Designing a minibinder against a Burkholderia phage NinX protein

The target was a NinX family phage protein from Burkholderia, possibly a single domain of it: MKVGELSGALLDYWVCKGEGLNVIVAMRENCGDTEPSCLEVNDRGVRILRHMPSTTWAEGGPIIDRVPFGIFERVDGEWAAGIYRPQAGMRDLCIAYQTGETLLIAAMRAYVASKFGDEVPDEE

The starting binder had 65 residues: GRVTERFVRELYEELRPLAKSKEQKEDLEAIFEKISERVRRPGDSFTKEEVRQEFFNLAFDVLLQ

Here is the predicted structure of the unmutated complex.
């Protein structure tokens, strides 16, 4: 699956994988959910925290603050986010560039791409 | 109103007596600690209702299993 197509719980899942968390994507049986959630699990598979970094600033903002984003811009009515790393010489290397409907989505897609490349495995 | 660790502890103490097994007690405590850590972070914008709903969703999954 292309990282630029990730949204919702699947995007959140790959962000959390990039953070080194043990996460699953599941519908919550007891909550009447209409959409899947990204859920951190412990060693017994017990769901101990829901993660929504692509839609919740309190969760995604710390990632944006820590990761070396070099650019945020509006492109054709969407947001774009780029991550750059310094390299020997004068020019930074663009290692990921992604778009999204919100800045948070674009930033989280760029973060995922910086960790895993432009494509990730299809997971269910 | 801003969510505090005290508010999260009050939710935890409400549910703690319902945990019957060692595993349920450990899992409920893990949920409490994760949510407490989350609300401790600078720039937190969670409402009390959001925190209550999420805590209860996670906790009841543990307690009803």
């Amino acid at each position: 699956m292309k990282v630029g197509e990730l949204s919702g719980a699947l995007l959140d899942y790959w962000v959390c994988k990039g953070e080194g968390l043990n996460v699953i994507v599941a519908m919550r049986e007891n909550c009447g959910d209409t959409e899947p959630s990204c859920l951190e699990v412990n060693d017994r598979g017990v769901r101990i925290l829901r993660h929504m970094p692509s839609t919740t600033w309190a969760e995604g903002g710390p990632i944006i603050d820590r990761v070396p984003f070099g650019i945020f811009e509006r492109v054709d009515g969407e947001w774009a986010a780029g991550i750059y790393r310094p390299q020997a010489g004068m020019r930074d290397l663009c290692i990921a560039y992604q778009t999204g409907e919100t800045l948070l989505i674009a930033a989280m897609r760029a973060y995922v791409a910086s960790k895993f490349g432009d494509e990730v495995p299809d997971e269910e | 109103g801003r969510v505090t660790e005290r508010f999260v502890r009050e939710l935890y103490e409400e549910l703690r007596p319902l945990a019957k097994s060692k595993e349920q007690k450990e899992d409920l405590e893990a949920i409490f600690e994760k949510i407490s850590e989350r609300v401790r972070r600078p720039g937190d914008s969670f409402t009390k209702e959001e925190v209550r709903q999420e805590f209860f969703n996670l906790a009841f999954d543990v307690l009803l299993q």

The site centered on the target's strand from I48 to H51, flanked by the loop from R28 to C31, a patch comprising E40, N42, R44 and V46, and the helical A58 and E59. The binder faced it with its second and third helices and the loop between them. All structures and binding effects described here were computed, not measured in a laboratory. Each candidate was compared with the parent sequence, the best design up to that point, and mutated positions always belong to the binder.

The first candidate changed N to D at position 57, which rested on target C31, and F to M at position 60, which had no steady target contact. It outperformed in silico and became the parent sequence. Binder D57 kept C31 and added a salt bridge to target R28, a plausible source of the gain, while M60 stayed uninvolved.

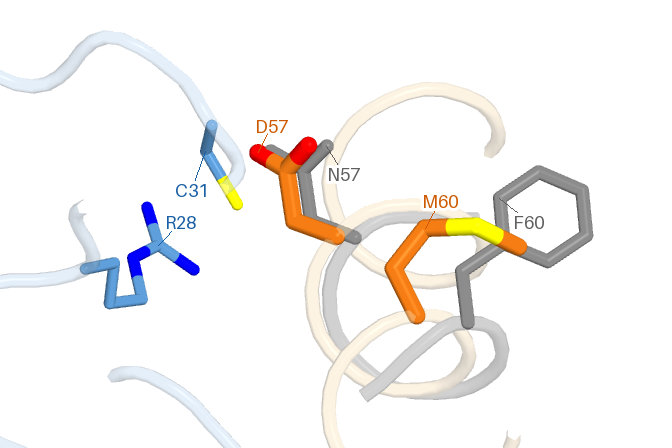
N to D at 57 and F to M at 60 near target R28 and C31, with old side chains gray, new ones orange and target residues blue. Throughout, dashed lines are the polar contacts of just the one model drawn; the text follows the consensus of the predictions, so the two can differ.

Next came D to W at position 27 and A to L at position 30. The aspartate paired with target R44 and touched V46; the alanine grazed target N42 and I48. The mutations were expected to hurt badly, and no reliable complex emerged. Lost charge pairing or crowding could have been responsible.

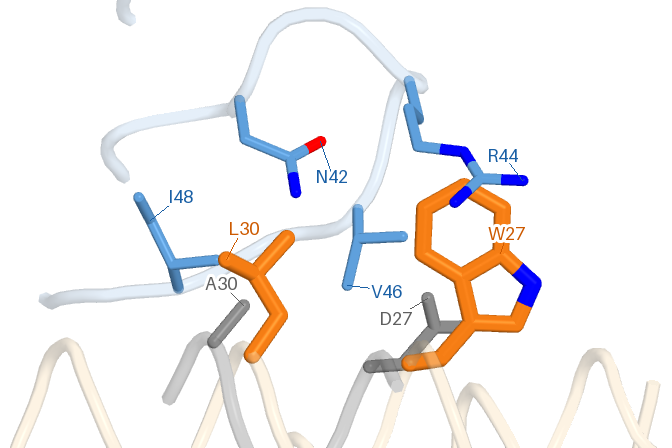
D to W at 27 and A to L at 30, with target N42, R44, V46 and I48.

Another candidate combined I to W at position 31, which lay against target I48, with D to V at position 44 and S to V at position 45, both skimming target A58. It underperformed severely in silico, with no dependable binding geometry. Tryptophan may have been too large for the space beside the strand.

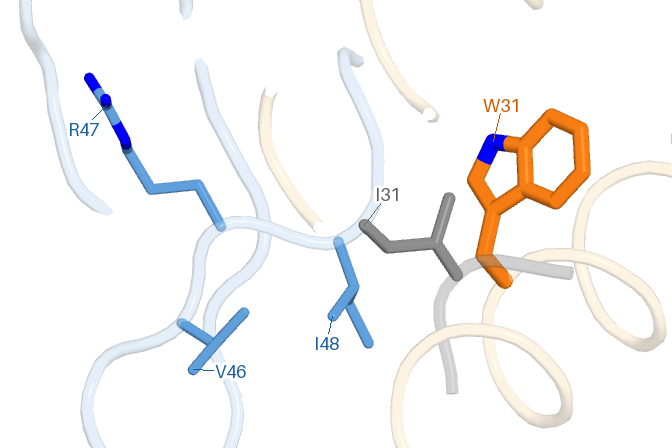
I to W at 31, with target V46, R47 and I48.

R to A at position 38 came with E to R at position 54 and L to F at position 58. The arginine paired with target E59, both it and the glutamate hydrogen-bonded to target R50's backbone, and the leucine covered target R47 through L49. The set was predicted to destabilize the complex greatly, leaving its arrangement uncertain. Placing arginine beside target R50 was one of several possible causes.

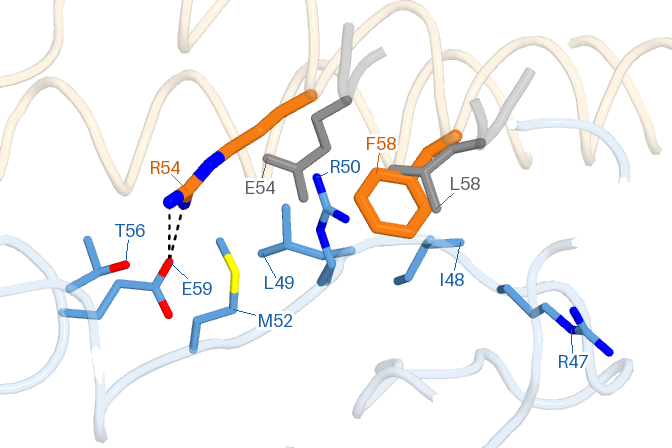
L to F at 58 and E to R at 54, with target R47 through R50, M52, T56 and E59.

Binder R38 was also the subject of R to E at position 38, joined by F to Y at position 46, whose ring lay on target A58 and E59. This was expected to hurt heavily, and the binder could not be placed reliably. Glutamate probably turned attraction to target E59 into repulsion.

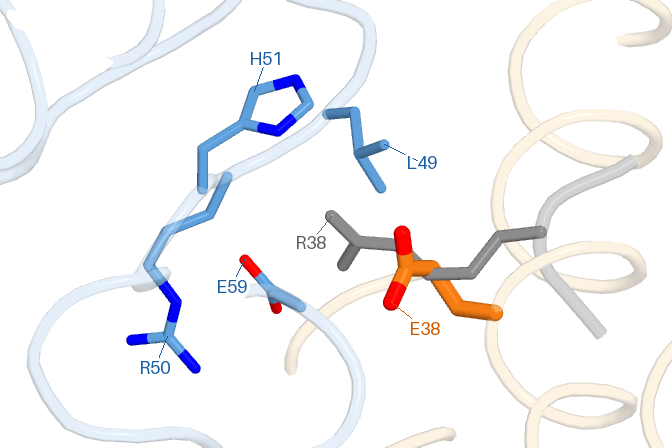
R to E at 38, with target L49, R50, H51 and E59.

F to V at position 46 shrank that same ring, alongside V to L at position 62, which brushed target V46. The candidate underperformed in silico. Binder L62 now leaned on target V46, but the new valine lost steady contact, perhaps an unfavorable trade.

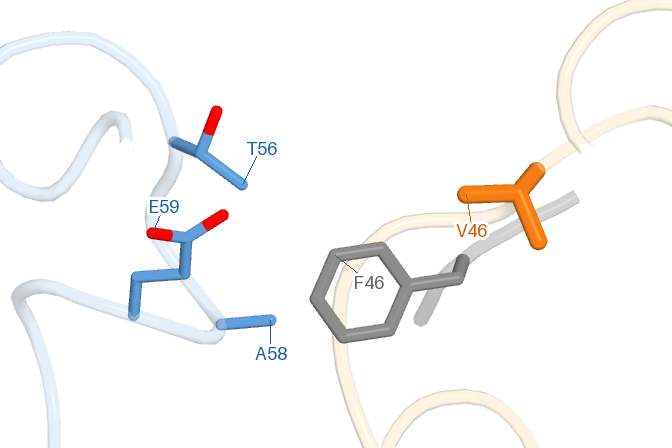
F to V at 46, with target T56, A58 and E59.

Then came A to Q at position 30, just within reach of target N42 and I48, and D to N at position 61, which paired with target R47. Together they were predicted to stabilize the complex, and both were kept. Binder Q30 hydrogen-bonded to target N42 and lay against I48, while binder N61 bonded to target N30. Binder D57 exchanged its salt bridge for a bond to target E29's backbone. Amides, which both donate and accept hydrogen bonds, seemed to suit these asparagine partners.

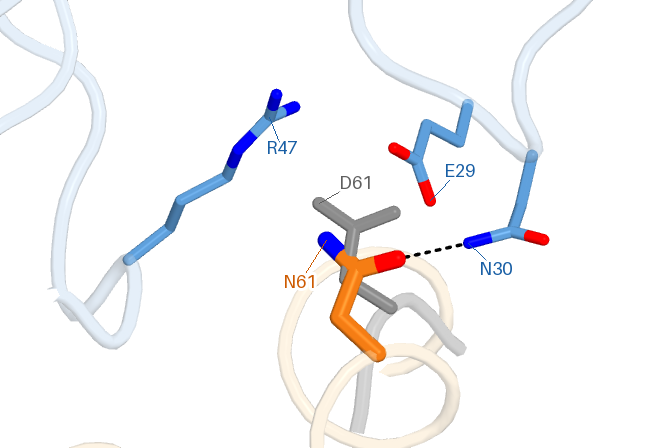
D to N at 61, with target E29, N30 and R47.

D to N at position 44, at the edge of target A58, was paired with N to E at position 61, the partner of target N30. Predicted binding was essentially unchanged, so the parent sequence stayed. Binder N44 made no lasting contact, and E61 swapped the hydrogen bond for a salt bridge to target R47, apparently an even exchange.

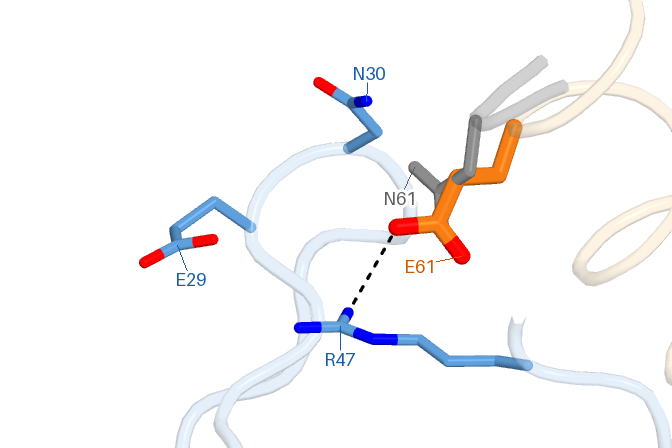
N to E at 61, with target E29, N30 and R47.

The following candidate made Q to E at position 30, which touched target N42 and I48, and E to I at position 54, which bonded to target R50's backbone. These mutations were expected to hurt. Binder E30 kept both contacts, but I54 only grazed the target, and binder D57 lost backbone bonds with target E29 and N30. Isoleucine's inability to make side-chain hydrogen bonds was a likely factor.

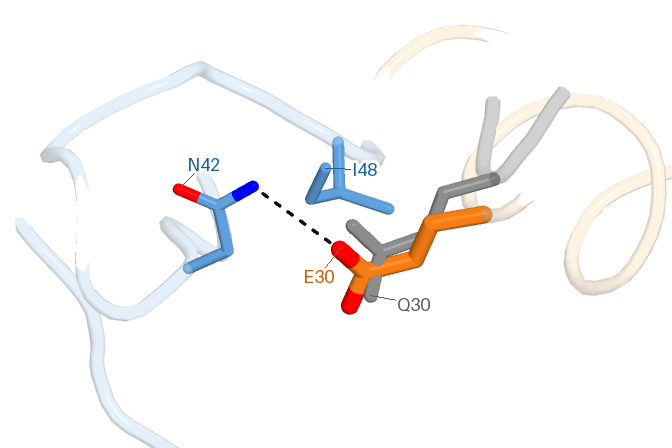
Q to E at 30, with target N42 and I48.

I to K at position 35, a light contact with target L49, accompanied E to W at position 54, again replacing target R50's partner. In silico the candidate underperformed by a wide margin and yielded no trustworthy complex. A charge beside leucine and a bulky ring among arginines both looked like poor matches.

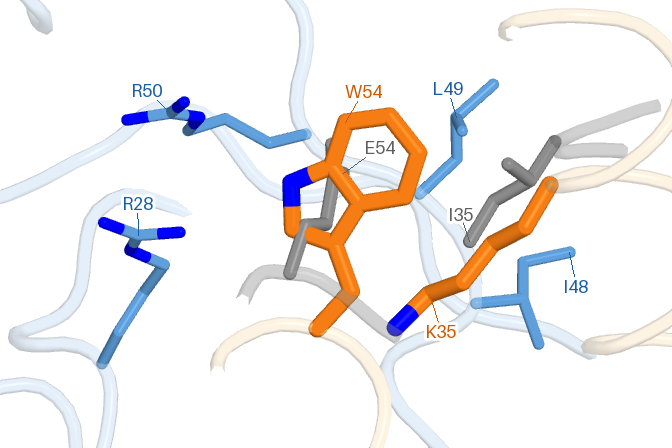
E to W at 54 and I to K at 35, with target R28 and I48 through R50.

E to D at position 23 and F to L at position 56 altered residues resting on target R44 and N30, respectively. The pair was expected to make little difference and was not kept. Binder D23 gained a salt bridge to target R44 while L56 lost contact, effects that may have cancelled.

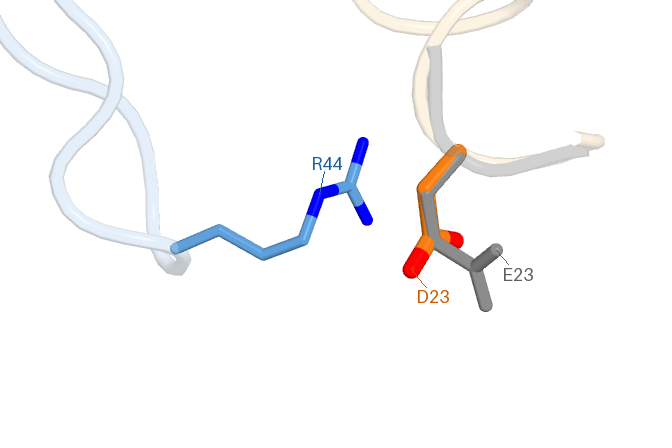
E to D at 23, with target R44.

One candidate carried D to A at position 27, F to L at position 46 and E to K at position 54. The old residues engaged target N42, R44 and V46, target T56, and target R50, respectively. It was predicted to destabilize the complex drastically, with no credible placement. Removing two acids near target arginines while adding a lysine probably spoiled the charge match.

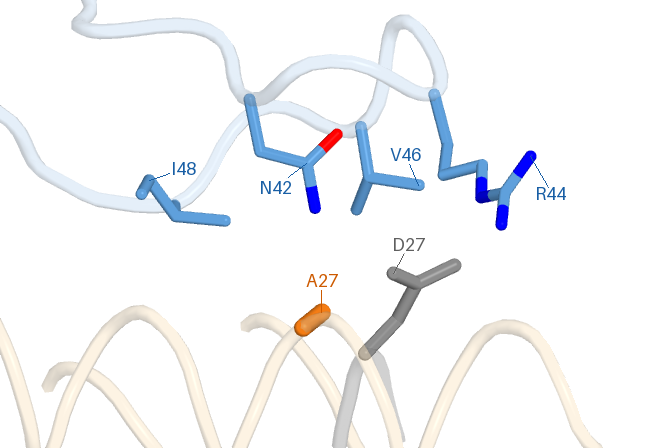
D to A at 27, with target N42, R44, V46 and I48.

Q to E at position 30 and E to I at position 54 returned, now with N to D at position 61. The old residues bonded to target N42, R50 and N30, respectively. This candidate underperformed sharply in silico. Binder E30 and D61 kept those bonds, I54 lost steady contact, and binder D57 again lost bonds to the target loop. The steeper decline than with the earlier pair favored asparagine over aspartate at 61 in this setting, though the contacts did not clearly explain why.

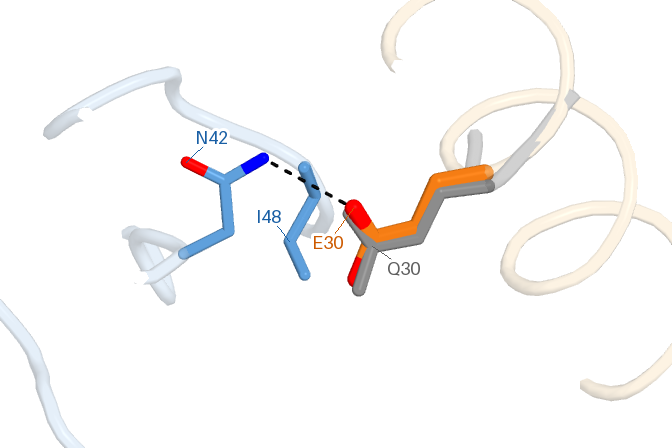
Q to E at 30, with target N42 and I48.

D to F at position 44, which skimmed target A58, was tried with E to D at position 54, the partner of target R50's backbone. The mutations were expected to help, and both entered the parent sequence. Binder F44 remained peripheral, while D54 formed salt bridges with target R28 and R50. The shorter acid appeared well placed between the two arginines.

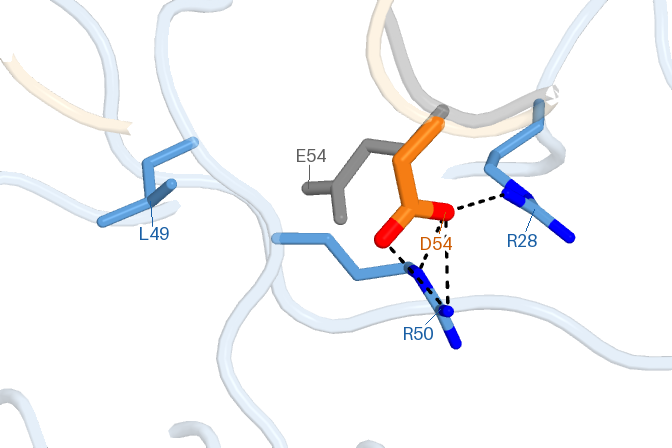
E to D at 54, with target R28, L49 and R50.

R to L at position 41 came with F to Q at position 46 and F to R at position 56. The arginine grazed target A58 and E59, binder F46 now lay on target M52, and F56 had no steady contact. The combination was predicted to stabilize the complex and was carried forward. Binder L41 settled against target A58, Q46 brushed target R50 and M52, and R56 stayed clear. The new nonpolar contact may have contributed, although no mutation was tested alone.

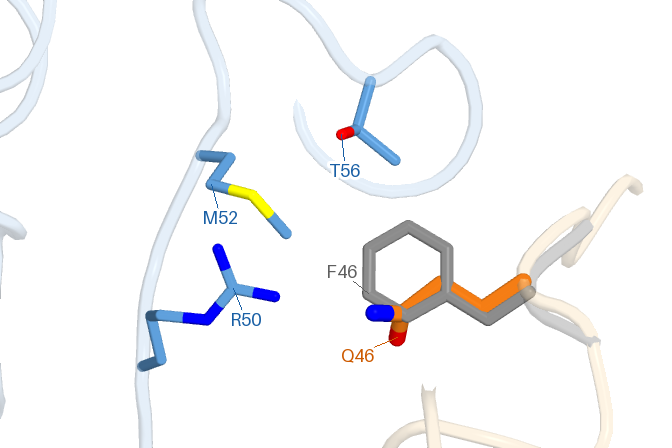
F to Q at 46, with target R50, M52 and T56.

I to T at position 31, which sat on target I48, was combined with I to M at position 35 and Q to L at position 46, light contacts with target L49 and with R50 and M52, respectively. The candidate underperformed in silico. Binder L46 gained contact with target M52 and M35 remained marginal, but T31 scarcely reached the strand and binder N61 lost its hydrogen bond. The smaller, polar threonine probably covered target I48 less well.

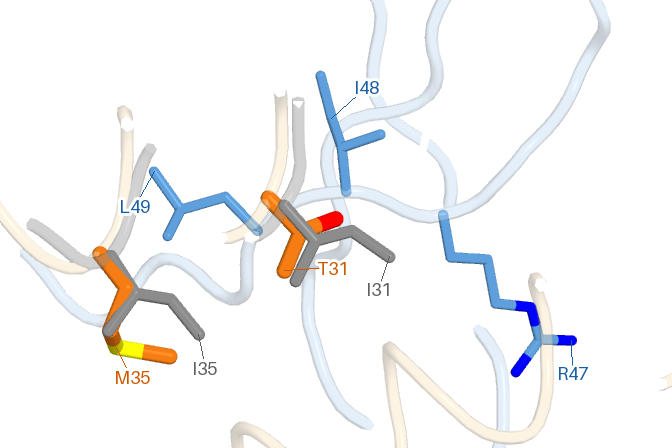
I to T at 31 and I to M at 35, with target R47, I48 and L49.

The best design was therefore the candidate that introduced L41, Q46 and R56, also inheriting Q30, F44, D54, D57, M60 and N61. It far outperformed the start in silico, with a confidently predicted interface.

Its sequence was: GRVTERFVRELYEELRPLAKSKEQKEDLEQIFEKISERVRLPGFSQTKEEVRQDFRDLAMNVLLQ

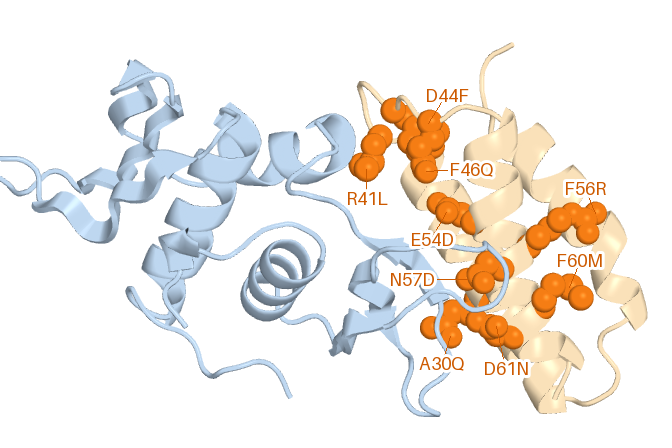
The final complex, with the target pale blue, the binder pale orange and side chains that differ from the start as orange spheres.

For this target, the predictions favored a nonpolar center ringed by matched polar groups. Binder I31 and L58 covered the strand around target I48, and L41 rested on target A58. Acids at binder positions 26 and 27 met target R44, and aspartate at 54 bridged target R28 and R50. Binder K34 and R38 supplied positive charge for target E40 and E59. Amides at binder positions 30 and 61 bonded to target N42 and N30, with binder D57 also gripping the N30 loop.

The predictions argued against replacing binder D27 or R38, putting tryptophan or threonine at 31, or placing basic or nonpolar residues at 54. Because those mutations always came with others, they are best read as patterns to avoid rather than isolated effects.